Recognition of a PqqD family protein by a minibinder

A helical phenylalanine, set among aliphatic side chains near an accessible β-strand, marked the binding site on the target, a PqqD family protein from Lachnospiraceae. All structures and effects on binding described here were computed, not measured.

Target sequence: MGRKKEKKENYLDYVFMKNPAYAWKEKEDGLVCLIIEWKGFYHWLAQKVFHRPKQSEIAMDALGSFVWKQLDGKRDMHEVAELVKQEFGEKADPVYERLIKFVEIMRDNKFVLLKEERKDA

Starting minibinder, 93 residues: QTVTVSAGKYVLSLEEKDLNDNKAEYTLHLYEKNKDDGSVTYIREAAKVVVDKGEPFQLGFLDFQLGRLFKVRFRYINGKLKAEYIEIEDLNQ

That phenylalanine was target F102, and binder L62 and F64 both rested against it. The binder's fifth strand paired with the target backbone at E57, A59 and D61, while its sixth strand reached target I105, N109 and F111. Each mutant was made from, and compared with, the best design so far, called the parent.

1. With Q65->R and D90->E, predicted affinity was higher than that of the parent. In a binder loop, Q65 had touched target L63 and made a backbone hydrogen bond to D61, whereas the arginine only grazed target D61 and R98. Binder residue 90 remained peripheral. The contacts did not explain the gain, but both mutations were carried forward.

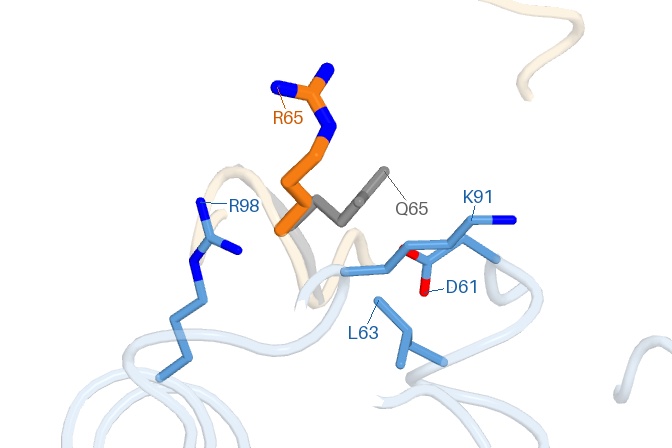
Q65->R beside target D61, L63 and R98, with the old side chain gray, the new one orange and target residues blue. These views use one predicted model apiece and draw its polar contacts as dashes; the description keeps to bonds found in a majority of the models.

2. The next mutant combined A46->W with R73->Y, and it was modelled as a looser binder. The tyrosine, on strand 6, removed a positive charge near target R52 and hydrogen-bonded to the target H51 backbone. The tryptophan, like the alanine, scarcely reached target A59. These apparently benign changes left the loss unexplained.

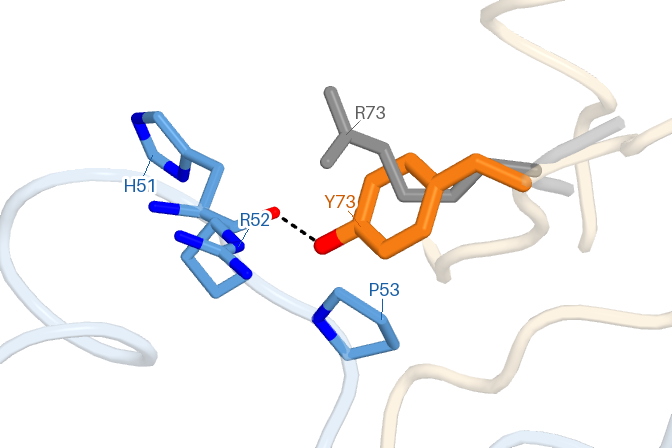
R73->Y beside target H51, R52 and P53.

3. The computed effect of Q58->P and F64->L on binding was strongly unfavorable. The mutant could not be placed reliably. In the parent, Q58 had hydrogen-bonded to target S56, and F64 had nestled among target L63, G64, V67, R98, L99 and F102. Proline may have distorted strand 5, or leucine may have underfilled that pocket.

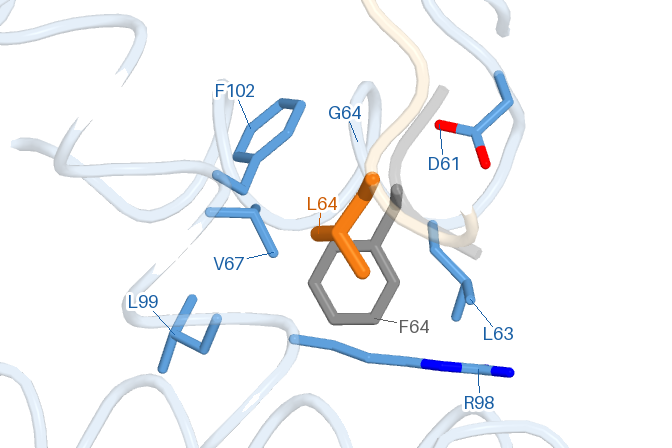
F64->L with target L63, V67, R98, L99 and F102.

4. F57->L with R65->Y probably impaired binding, according to the prediction. The tyrosine settled against target L63 and R98, but the leucine gave up a marginal contact with target P53. Binder P56 and R73 also left that proline, so losses at this end of the interface may have outweighed the new packing.

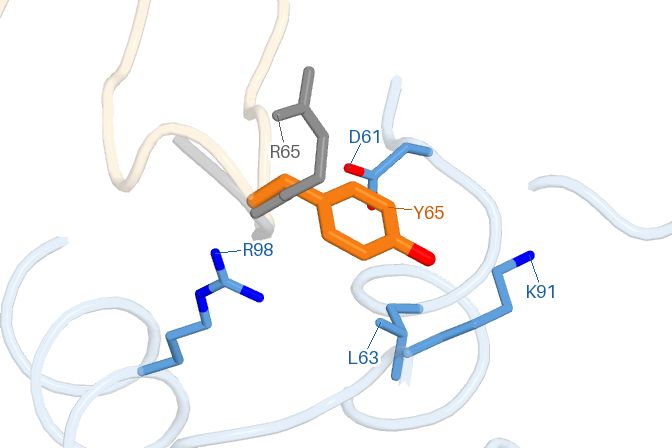
R65->Y near target D61, L63 and R98.

5. L62->M, D63->L and R68->W: predicted binding deteriorated sharply. The methionine kept both backbone hydrogen bonds and touched more of the target's hydrophobic surface, the leucine removed a negative charge near target D61, and the tryptophan hardly met the target. Nothing in these contacts accounted for the loss or singled out one mutation.

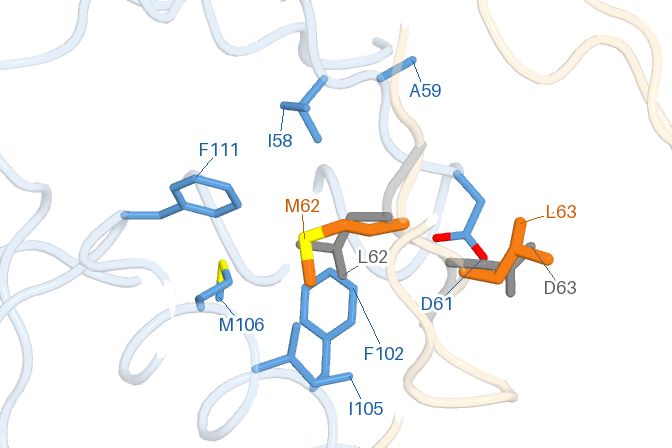
L62->M and D63->L with target I58, D61, F102, M106 and F111.

6. With L62->P, F64->V and L91->N, modelled affinity was far lower, and the binder shifted on the target. Proline, which has no amide hydrogen, lost the backbone bonds to target A59 and D61. Valine still touched target F102 but no longer reached L63, G64, V67 or L99, and asparagine let go of target K101 and E104. Any of these losses could have contributed.

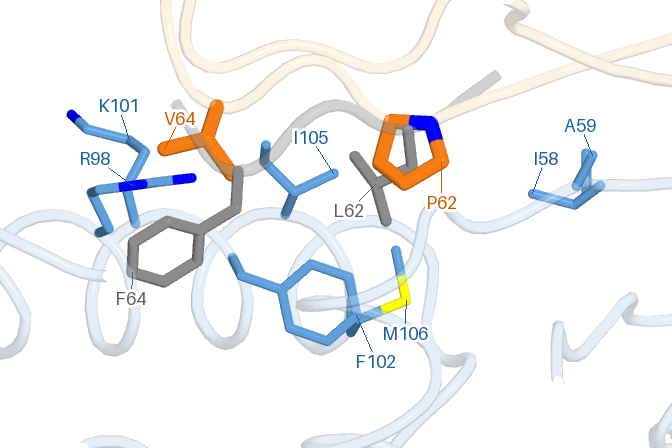
F64->V and L62->P near target A59, R98, F102 and I105, with the old binder laid onto the new pose.

7. The mutant carrying G60->Y and L91->D was predicted to bind about as tightly as the parent, which was retained. The tyrosine gained packing against target I58 but lost the backbone bond to target E57, perhaps an even trade. The aspartate kept contact with target K101 but not with the like-charged E104.

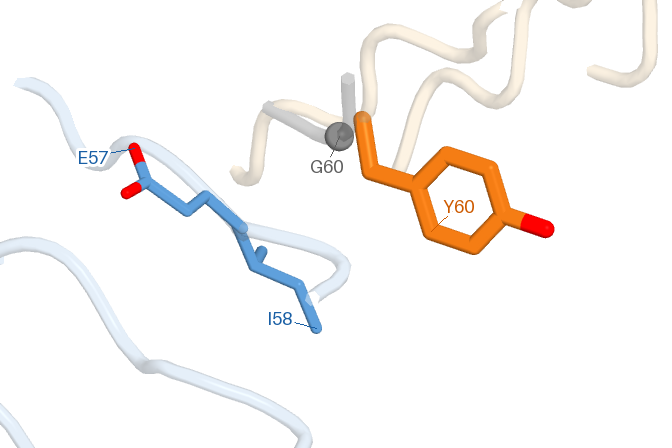
G60->Y beside target E57 and I58.

8. The predicted effect of L59->F and R73->L was unfavorable. Binder residue 59 only brushed target E57, before and after. Leucine at 73 kept contact with target P53 and removed the charge near target R52, while binder P56 slipped off the proline. Relieving that apparent repulsion had again failed to yield a better mutant.

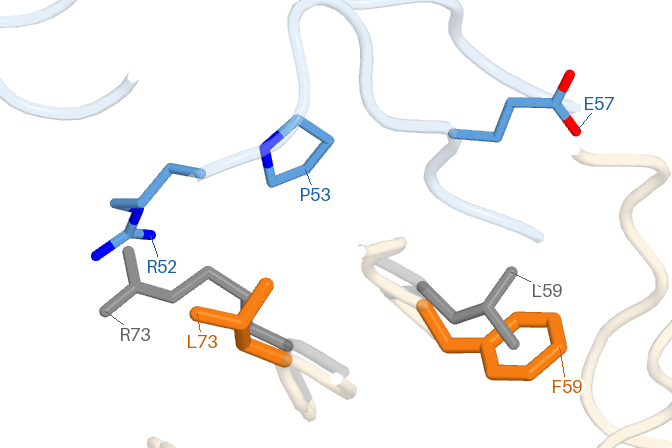
R73->L and L59->F with target R52, P53 and E57.

9. R65->T with L91->Y probably made no difference to computed binding. The threonine formed hydrogen bonds to target D61 and R98, which the arginine had only grazed. The tyrosine extended the leucine's contacts along the target helix to I105 and D108, hydrogen-bonding to the latter. The added contacts brought no evident benefit, and the parent stood.

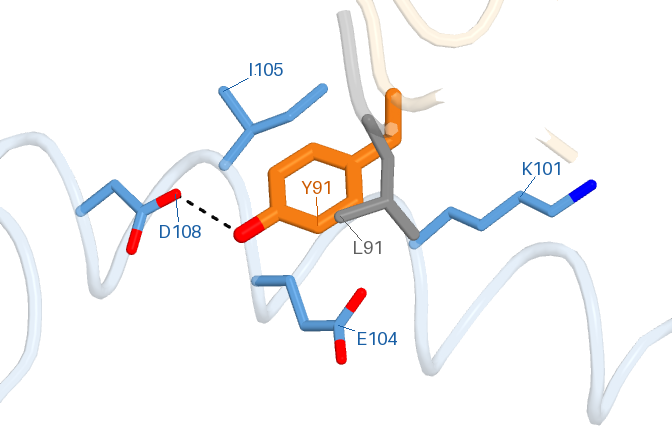
L91->Y against target K101, E104, I105 and D108.

10. R44->Y and G60->M: modelled binding deteriorated greatly. Binder R44, on strand 4, had lain against target D61, which the tyrosine hardly reached. The methionine preserved the strand pairing and touched target I58, although binder Q58 lost its packing against target S56. Removing a positive charge from beside the aspartate was a plausible cause, though not an isolated one.

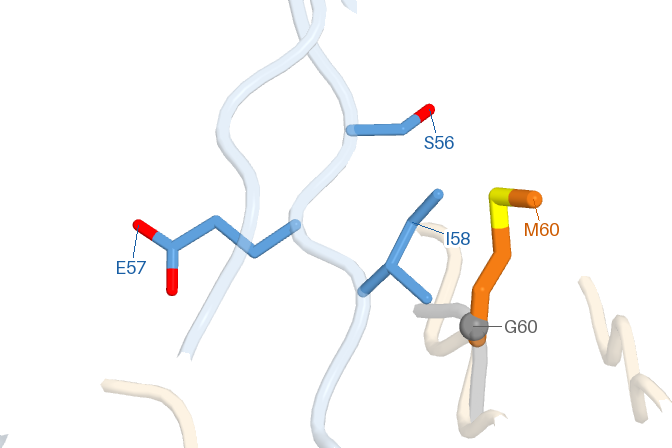
G60->M beside target S56, E57 and I58.

11. With P56->N, F61->H and L91->Y, predicted affinity was higher, and this mutant became the parent. Where the phenylalanine had simply leaned on target A59, the histidine hydrogen-bonded to its backbone and touched target M60 and D61. The tyrosine added contact with target I105, while the asparagine sat more loosely at target P53. Since L91->Y had also appeared in a neutral mutant, the histidine's bond seemed the likelier contributor.

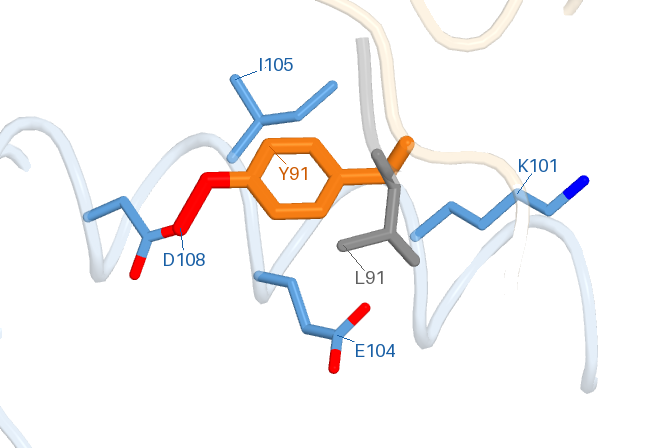
L91->Y alongside target K101, E104, I105 and D108.

12. Next came A47->I with H61->L, which gave a looser predicted binder. The isoleucine gained packing against target E57 and A59, but the leucine lost the histidine's hydrogen bond and its contacts with target M60 and D61. This was consistent with a preference for a polar side chain beside the target backbone.

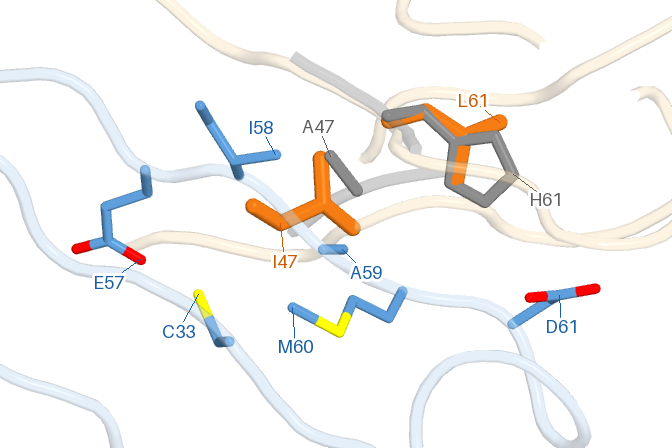
H61->L and A47->I with target E57, A59, M60 and D61.

13. The modelled effect of Q58->P, H61->F and E89->L was strongly unfavorable. Each mutation removed a hydrogen bond to the target: the proline to the E57 backbone, the phenylalanine to the A59 backbone, and the leucine to N109. Their shares could not be separated, but proline again appeared ill suited to the pairing strand.

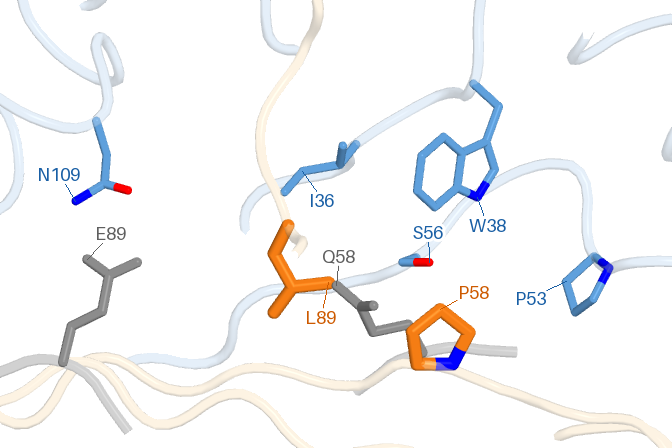
Q58->P and E89->L with target P53, S56 and N109.

14. A46->S, L62->P and L69->I probably impaired binding severely, and the prediction gave no trustworthy placement. In the parent, A46 had been marginal, whereas L62 and L69 had together covered target I58, M60, F102, I105, M106 and F111. Proline at 62 presumably disrupted the backbone pairing, as it had in mutant 6.

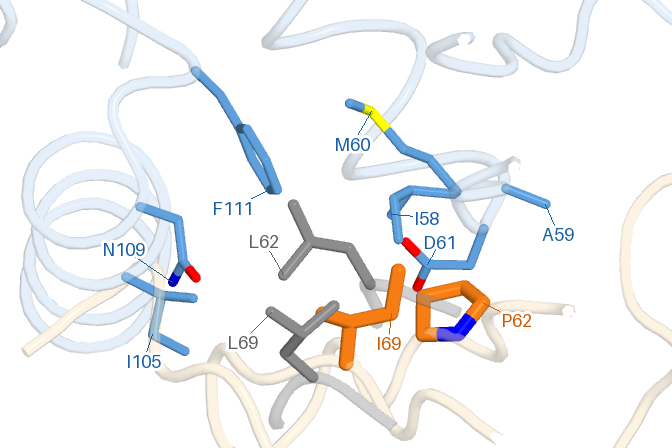
L62->P and L69->I near target I58, A59, D61, I105 and F111, with the mutant laid onto the parent's pose.

15. L69->F and Y91->K: predicted binding improved, and both mutations were kept. The phenylalanine retained the leucine's contacts with target I58, I105 and F111 and extended to N109. The lysine lay along target K101, E104 and I105, as the tyrosine had, and added a salt bridge to target D108. Fuller packing, charge pairing or both may have been responsible.

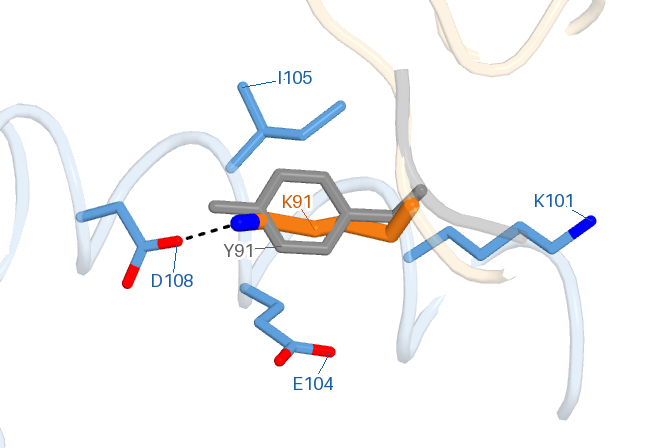
Y91->K against target K101, E104, I105 and D108.

16. With G60->M, E84->A and E89->Q, computed affinity was about the same, and the parent was retained. The methionine exchanged the backbone bond to target E57 for packing against target S56 and I58. The glutamine kept the hydrogen bond to target N109, and binder residue 84 stayed off the interface. Tolerance of methionine here cast further suspicion on R44->Y in mutant 10.

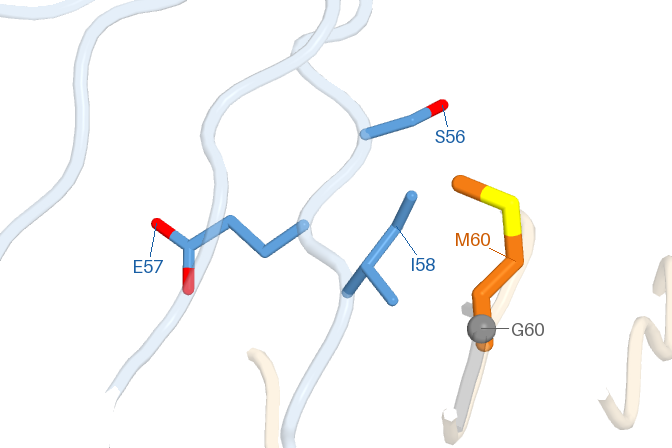
G60->M with target S56, E57 and I58.

17. The mutant bearing R44->N and D63->N was predicted to be a looser binder. Asparagine at 63 stayed against target D61 without the aspartate's like charge, but asparagine at 44 no longer reached it. The loss of the long, positively charged arginine was the more plausible cause.

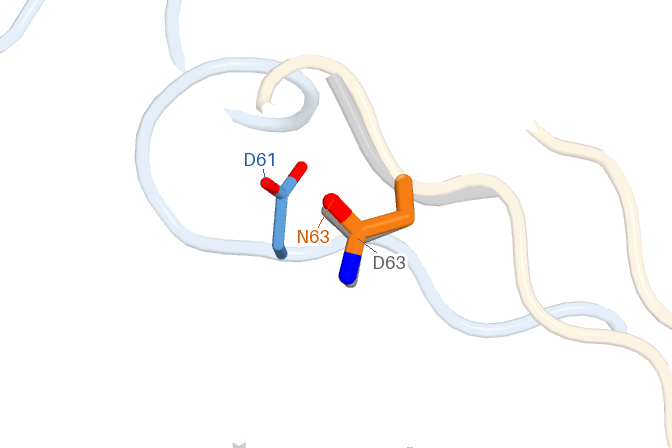
D63->N beside target D61.

The best design was mutant 15, whose predicted binding was far better than that of the start and whose interface was modelled with confidence. It carried P56->N, F61->H, Q65->R, L69->F, D90->E and L91->K.

Final sequence: QTVTVSAGKYVLSLEEKDLNDNKAEYTLHLYEKNKDDGSVTYIREAAKVVVDKGENFQLGHLDFRLGRFFKVRFRYINGKLKAEYIEIEEKNQ

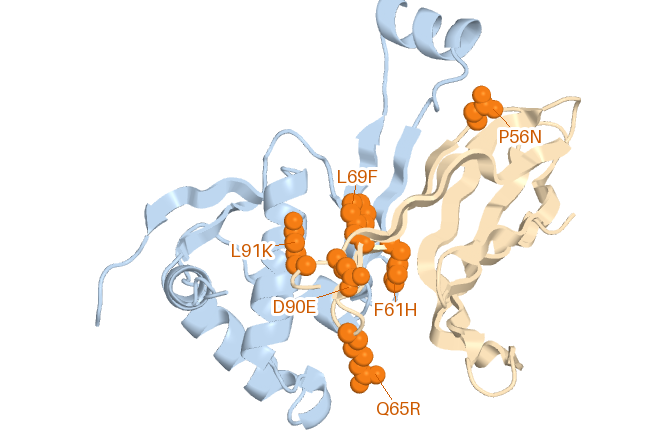
The final complex, with the target pale blue, the binder pale orange and side chains that differ from the start as orange spheres.

The predictions favored a binder whose residues 58 to 62 paired with the target backbone from Q55 to D61, with L62 and F64 set against target F102 and F69 over target I105 and F111. Every mutant that altered binder 62 or 64, or put proline in that strand, fared far worse, although each carried other mutations too. Glycine sufficed at binder 60, where larger residues showed no advantage.

Around this core, the predictions favored polar side chains matched to their neighbors: histidine at binder 61 for the target A59 backbone, arginine at 44 beside target D61, lysine at 91 for target D108, and glutamate or glutamine at 89 for target N109. Arginine at binder 65 belonged to the best design, for unclear reasons. Replacing binder R44, H61 or R73 appeared best avoided, and neither adding contacts nor removing a nearby like charge was enough to ensure better predicted binding.